Target, a nitroreductase family deazaflavin-dependent oxidoreductase from Candidatus Binatus sp.: MASKSFKRLRRVGDRQTLRLTHYGRKTGRPYDVTIWYLVDDDRLYLVSANAARNWVRNVKVRPAISLRVGDEVFDGNVRAITDAQEREKVNRLVERKYWFVIPILRLGRLLRLGRFFASIGIIRDNSIAFEVILADD

Starting minibinder, 75 residues: PLLSPEVIDYVLRNPDALERPLRDQFQMRRDDERNNDDDDGGGAASDYDYSEEAVLRNARAILQYLREQQQQLQQ

Here is the predicted structure of the unmutated complex.
Amino acid sequence: MASKSFKRLRRVGDRQTLRLTHYGRKTGRPYDVTIWYLVDDDRLYLVSANAARNWVRNVKVRPAISLRVGDEVFDGNVRAITDAQEREKVNRLVERKYWFVIPILRLGRLLRLGRFFASIGIIRDNSIAFEVILADD
Amino acid sequence: PLLSPEVIDYVLRNPDALERPLRDQFQMRRDDERNNDDDDGGGAASDYDYSEEAVLRNARAILQYLREQQQQLQQ
């Protein structure tokens, strides 16, 4: 059963990334970051390869967020995915959506194109995932 | 090899397929460095070059490697 917000998200079409607005855990200030996301059925997920990212730290404390996908803006709240079976499903979705990108990033690391690549795509022990519960009118 | 011959050929014919994900990763890292809500929250400032030229330079290095791989597969 798709909400009005999810139907709008579906009309935007699939993109490689979205723009997340998250709020500072101490100040409440808005911050923007470009991140990976996944859509499966009527569920929306955000992922990070590194749980120490600032946006992850912020949304753990202040789960209210906004998302921009294409030209459309969505509001919602995150919940952390802690169930192992659900997390494994999200991992498979990441591999399916970003199957082309992940080897390119690994190749950059193999070719030693700088410290930027040293931390990309390898740290699954530190990864974290959230579901976004979109606000619906 | 990390990539199949068909994927190598696709990337060599369509370099934007390489450049766009690299640009996204550069932007993602740059944004994260700017998102420090603490005065000095423990994230280190860095001098990494996030410019368009850096994206293209890295893309060219990867493309050159893929050309060499394709040549080895054809010999």

The site has two parts. A hydrophobic stretch of the target, from Trp99 to Phe117, meets all three binder helices. A polar patch with target Arg19, Arg25, Lys26, Arg53 and Arg57 receives the acidic end of binder helix 2 and the following loop. All structures and binding effects here are inferred by computation, not observed.

The first design combines Asp31Glu, Asn36Asp, Asp47Asn and Asn58Ala, and it outperforms the start in silico. On helix 2, the longer Glu31 keeps the salt bridge to target Arg19 and adds hydrogen bonds to target Thr34 and its backbone. In the loop, Asp36 gains a salt bridge to target Arg25, while Asn47 only grazes the target. Ala58 on helix 3 retains target Phe117 but loses Leu113. The new polar bonds may explain the gain, though no mutation is isolated. All four carry forward.

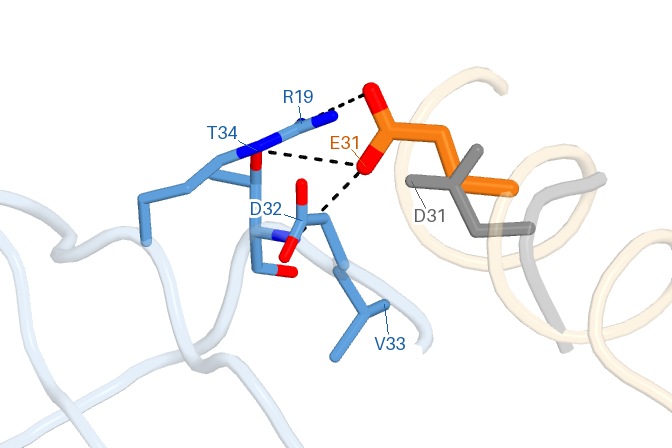
Asp31Glu, with the old side chain gray, the new one orange, and target Arg19, Val33 and Thr34 blue. In every panel, a dashed line is a polar contact in that particular model; the text goes by what most predictions agree on, which may be fewer bonds.

With Val11Arg on helix 1, computed binding goes down sharply. Valine rests against target Phe100, whereas the arginine variant cannot be placed reliably. A charge is probably unwelcome on this hydrophobic surface, and Val11 stays.

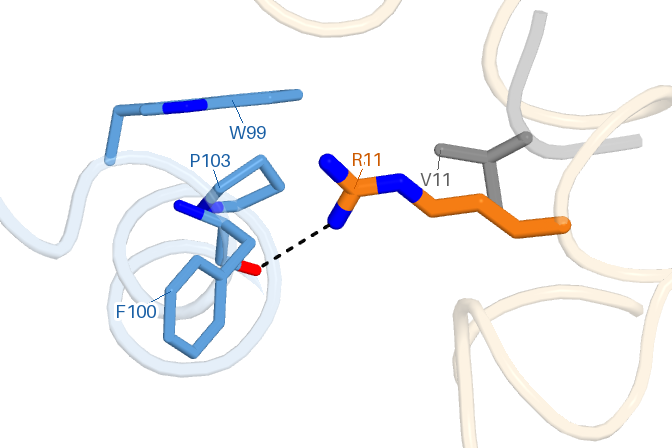
Val11Arg with target Trp99, Phe100 and Pro103.

Glu19Ile, Glu31Asp, Ala54Ser and Tyr65Leu together underperform the best design so far in silico. Asp31 still pairs with target Arg19 but loses the Thr34 hydrogen bonds. On helix 3, Leu65 keeps target Leu111 and gives up Leu107. Binder positions 19 and 54 have no steady contact before or after, so those losses are the likelier causes. The set is dropped.

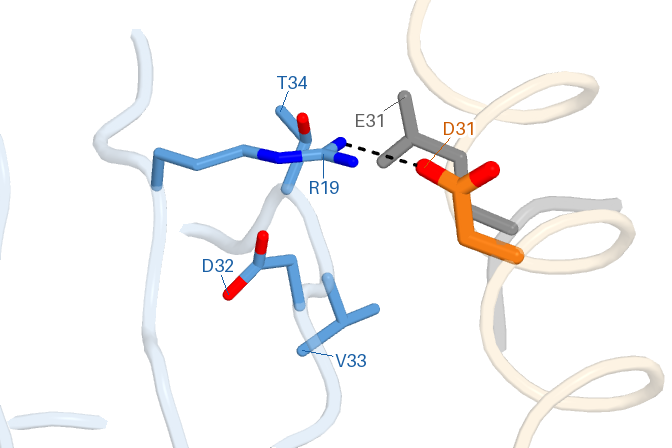
Glu31Asp with target Arg19, Val33 and Thr34.

For Met28Gln, Arg29Ala, Tyr48Phe and Tyr65Leu, the predicted effect is neutral. On helix 2, Gln28 trades target Thr17, Thr34 and Trp36 for Ile35 and a hydrogen bond to Trp55. Ala29 removes a positive charge near target Arg53, but also a hydrogen bond to Ser119. Loop residue 48 shifts from target Arg115 and Ser119 to Phe116 and Ile120, and Leu65 again loses target Leu107. Gains and losses may cancel, and nothing is kept.

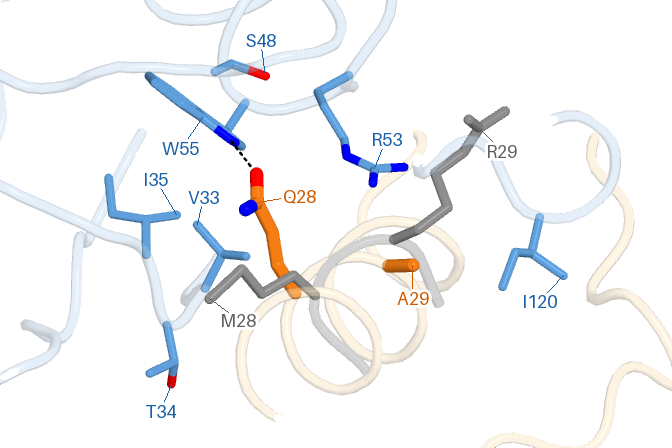
Met28Gln and Arg29Ala with target Thr34, Ile35, Arg53 and Trp55.

The modelled interaction gets weaker with Gln25Ser and Asp32Glu, both on helix 2. Binder Asp32 hydrogen-bonds to the backbone of target Asn54 and Trp55; glutamate exchanges these bonds for a salt bridge to target Arg53. Residue 25 moves from target Leu105 to Phe116. The salt bridge may be a poor substitute, but serine could share the blame. Neither is retained.

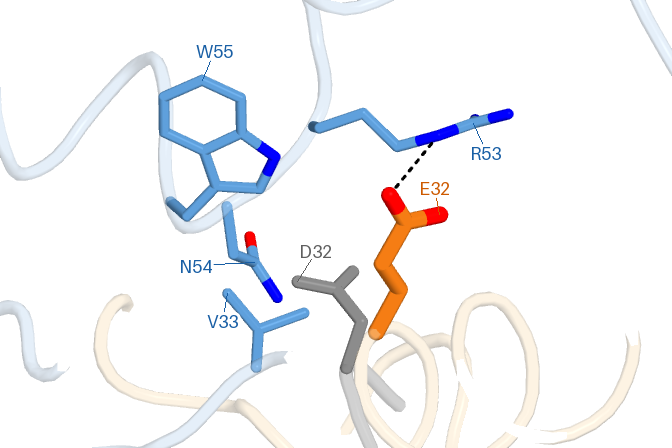
Asp32Glu with target Arg53, Asn54 and Trp55.

Phe26Arg on helix 2 leaves computed binding about level. The ring lies against target Phe116 and Phe117, while arginine only brushes Phe116. Helix 1 contacts also shift, with binder Tyr10 gaining target Trp99 and Phe100, which may compensate. Phe26 stays, though it appears replaceable.

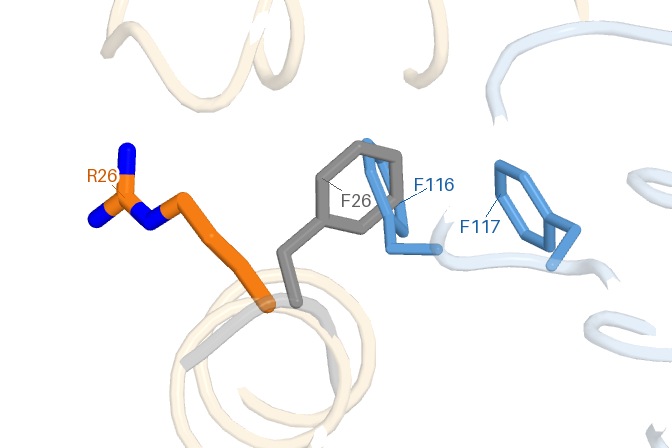
Phe26Arg with target Phe116 and Phe117.

A design with Pro21Ile, Arg30Glu, Asn35Gly and Asp36Asn roughly ties the best design so far in silico. On helix 2, Ile21 touches target Phe100 as well as Val101, and position 30 remains out of contact. Gly35 swaps contacts with target Tyr31 and Asp32 for a backbone hydrogen bond to target Asn58. Asn36 loses the salt bridge to target Arg25, suggesting that it is dispensable or offset here. None carries forward.

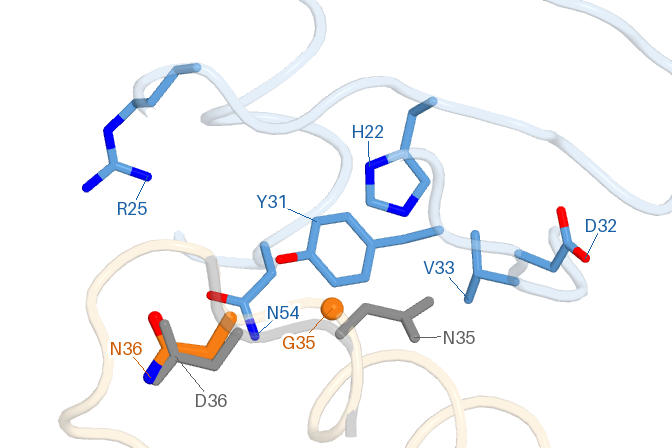
Asn35Gly and Asp36Asn with target Arg25, Tyr31, Asp32 and Asn54.

Leu18Phe, Phe26Ile, Asp32Met and Tyr48Ala have a strongly negative predicted effect and are discarded. No dependable binding mode emerges, so only the old contacts offer clues. Methionine cannot reproduce the aspartate's hydrogen bonds to the target backbone, and Ala48 lacks the ring that meets target Arg115. The other two mutations reshape side chains facing target Ile104, Phe116 and Phe117.

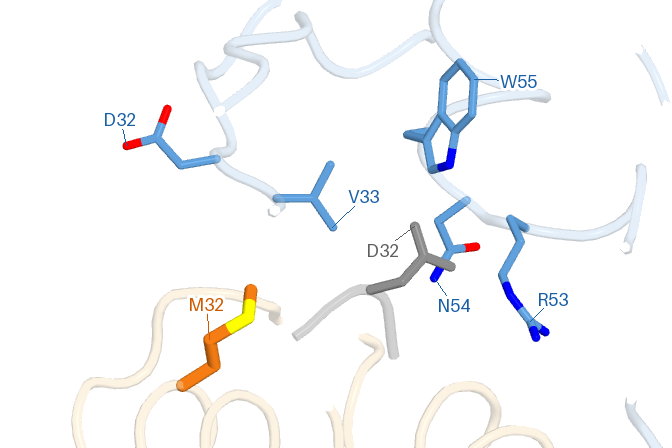
Asp32Met, laid onto the earlier design's pose, with target Arg53, Asn54 and Trp55.

Pairing Gln25Asn with Ala61Val makes the modelled interaction much weaker, and both are rejected. Gln25 lies against target Leu105, and Ala61 on helix 3 against target Leu113. The shorter amide may lose reach, or valine may crowd its neighbor, but the variant's placement is too uncertain to tell.

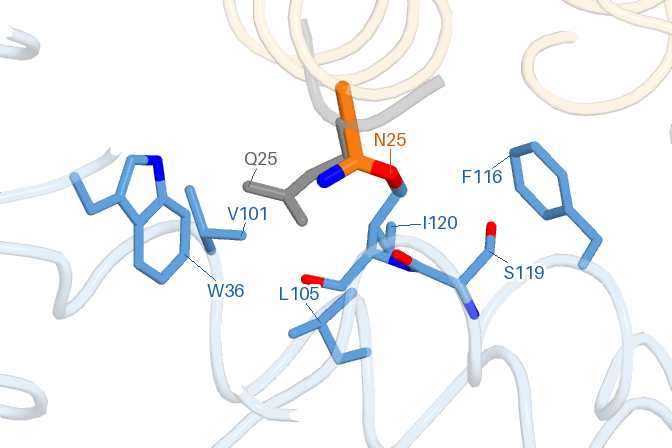
Gln25Asn with target Trp36, Val101, Leu105 and Phe116.

Val11Tyr makes little difference to computed binding and is not adopted. In place of valine's nonpolar contact with target Phe100, tyrosine hydrogen-bonds to that residue's backbone and leans on Ile104. Since a large side chain fits, charge seems a better explanation than bulk for the arginine result.

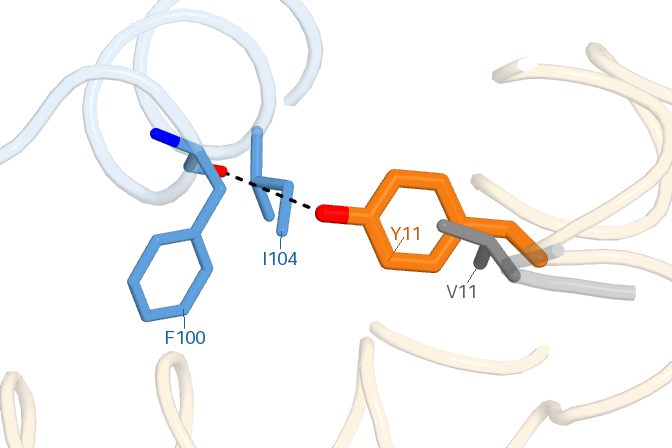
Val11Tyr with target Phe100 and Ile104.

The predicted effect of Glu52Asp, on helix 3, is positive. Neither side chain touches the target steadily, and the only contact change is that binder Ala17 loses its packing against target Phe100. The contacts do not explain the gain. Asp52 joins the best design so far.

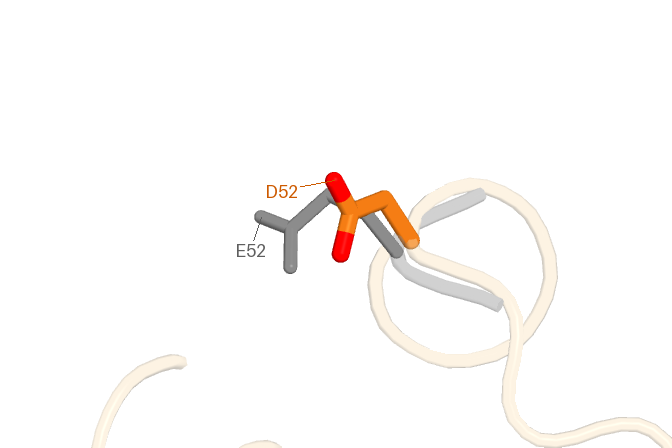
Glu52Asp, with no target residue close enough to draw.

Met28Ile underperforms by a wide margin in silico. Methionine spans target Thr17, Thr34, Ile35 and Trp36, while isoleucine reaches only Thr34 and Ile35. Binder Val7 and Val11 also lose target Phe100. Given that glutamine is tolerated in an earlier combination, the position may need a long, flexible side chain more than hydrophobicity alone. Met28 remains.

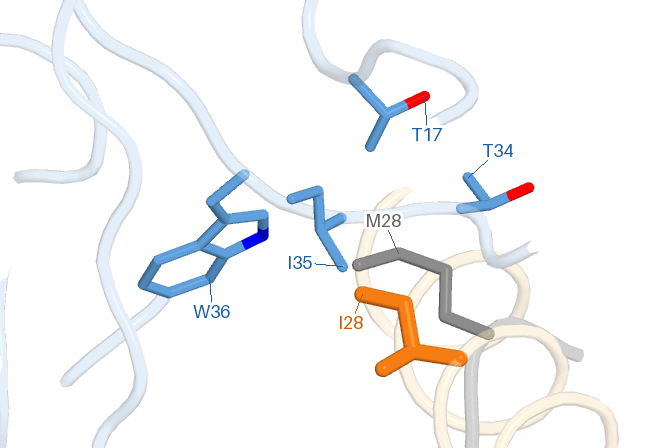
Met28Ile with target Thr17, Thr34, Ile35 and Trp36.

With Gln25Tyr, Arg29Tyr, Asp36Leu and Leu66Lys, computed binding falls steeply, and none is kept. In the best design so far, Gln25 nestles among target Trp36, Val101, Leu105 and Phe116, with binder Arg29 a helical turn away, so two tyrosines may overcrowd this face. Leu36 removes an acid beside target Asn54, and Lys66 adds charge near target Leu107. Without a trustworthy model of the complex, these remain guesses.

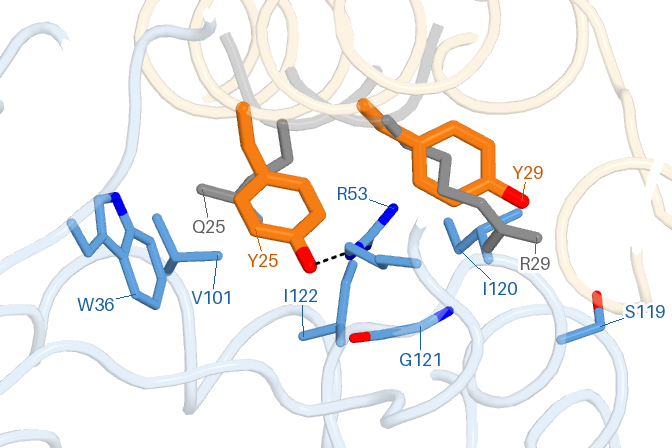
Gln25Tyr and Arg29Tyr with target Trp36, Arg53, Val101 and Ser119.

Ala17Ser, Asp32Glu, Asn35Gly and Tyr48Phe weaken the modelled interaction and are set aside. Glu32 bonds to target Asn54 this time, but again misses the Trp55 backbone. Ser17 settles against target Phe100, Gly35 repeats its earlier swap, and Phe48 loses target Ser119. Both designs containing Glu32 fall behind, which suggests a preference for the shorter acid without isolating it.

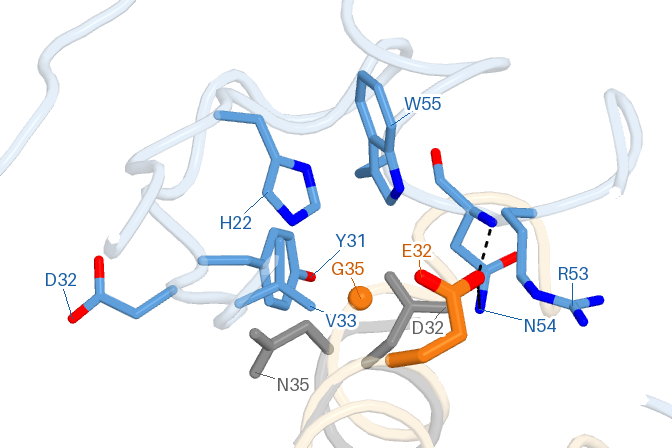
Asp32Glu and Asn35Gly with target Tyr31, Arg53, Asn54 and Trp55.

For Glu31Asp with Tyr48Glu, the predicted effect is negative. Asp31 once more forfeits the hydrogen bonds to target Thr34. Glu48 abandons the ring's contacts with target Arg115, Phe116 and Ser119, and a new salt bridge from binder Asp49 to target Arg115 apparently does not make up the difference. Either mutation could be responsible, and both are dropped.

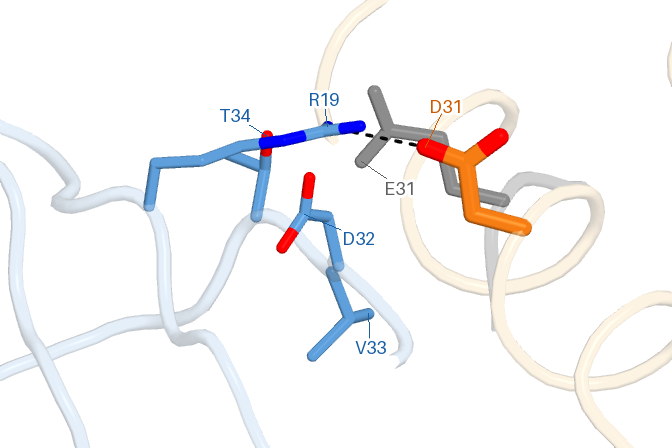
Glu31Asp with target Arg19, Asp32, Val33 and Thr34.

Phe26Tyr, Met28Phe, Asp32Trp and Asp37Gln greatly underperform in silico and are not kept. The model finds no convincing arrangement. Binder Asp37 hydrogen-bonds to the backbone of target Arg25, Lys26 and Thr27 and to the Thr27 and Tyr31 side chains, a niche that probably suits a compact carboxylate better than glutamine. The bulkier residues on helix 2 could equally be at fault.

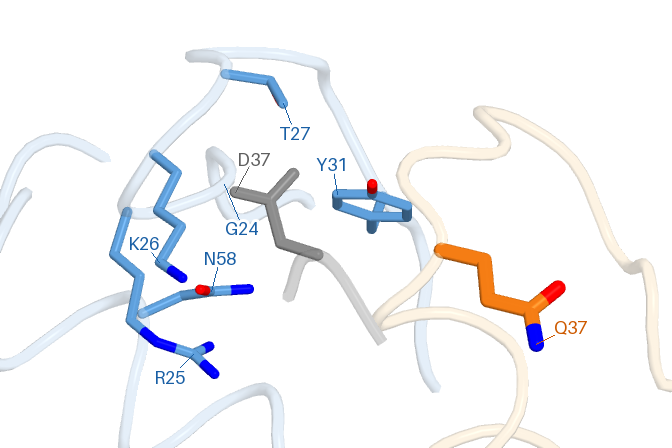
Asp37Gln, laid onto the earlier design's pose, with target Arg25, Lys26, Thr27 and Tyr31.

With Asp24Glu and Arg29Ala on helix 2, computed binding goes up, and both are kept. Position 24 has no steady contact either way. Ala29 still touches target Phe116 and, despite losing the Ser119 hydrogen bond, removes the like charge beside target Arg53. Relief of repulsion is plausible but not isolated; in the earlier neutral design containing Arg29Ala, other mutations may mask it.

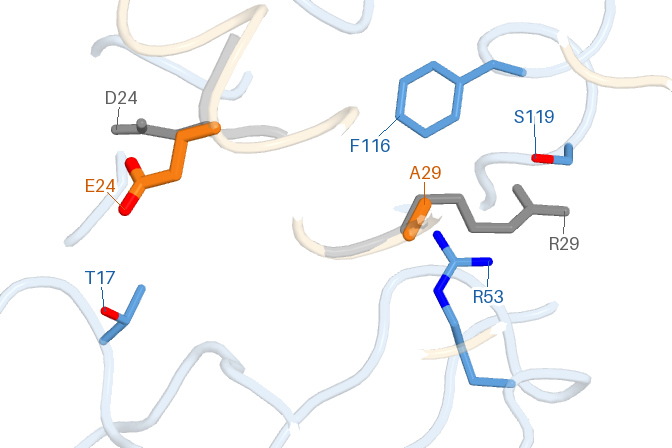
Arg29Ala and Asp24Glu with target Thr17, Arg53, Phe116 and Ser119.

The best design overall carries Asp24Glu, Arg29Ala, Asp31Glu, Asn36Asp, Asp47Asn, Glu52Asp and Asn58Ala. It far outperforms the start in silico, and its interface is confidently predicted.

Final sequence: PLLSPEVIDYVLRNPDALERPLREQFQMAREDERNDDDDDGGGAASNYDYSDEAVLRAARAILQYLREQQQQLQQ

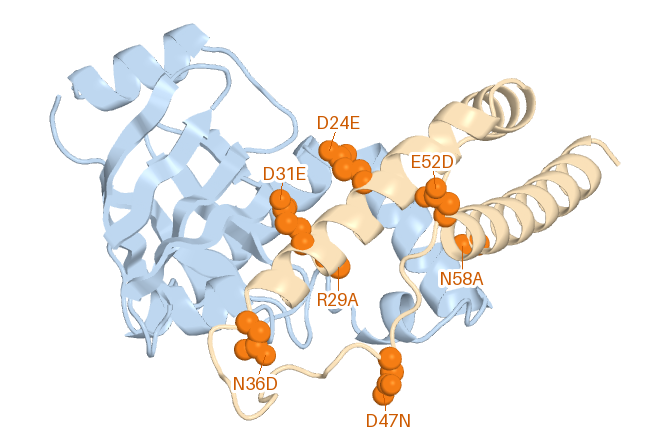
The final complex, with the target pale blue, the binder pale orange and side chains that differ from the start as orange spheres.

At the target's polar patch, the predictions favor acids of particular lengths: binder Glu31 to reach target Arg19 and Thr34, Asp32 for the backbone of target Asn54 and Trp55, and Asp37 for the target loop around Lys26. Binder Asp38, never varied, pairs with target Arg25, Lys26 and Arg57. A small neutral residue at binder position 29 appears preferable to arginine. These preferences rest mostly on combined mutations.

Elsewhere, the predictions favor long, flexible Met28 against target Thr17, Thr34 and Ile35, and an uncharged residue 11 beside target Phe100. They lean toward keeping binder Gln25 and a ring at 48 near target Phe116, with Ala61 and Tyr65 against the target's leucines. Asp52 is favored for reasons the contacts do not reveal. The clearest things to avoid are arginine at 11 and isoleucine at 28, followed more tentatively by shortening Glu31, replacing Asp32 or Asp37, and adding several large aromatics to the contact face of helix 2.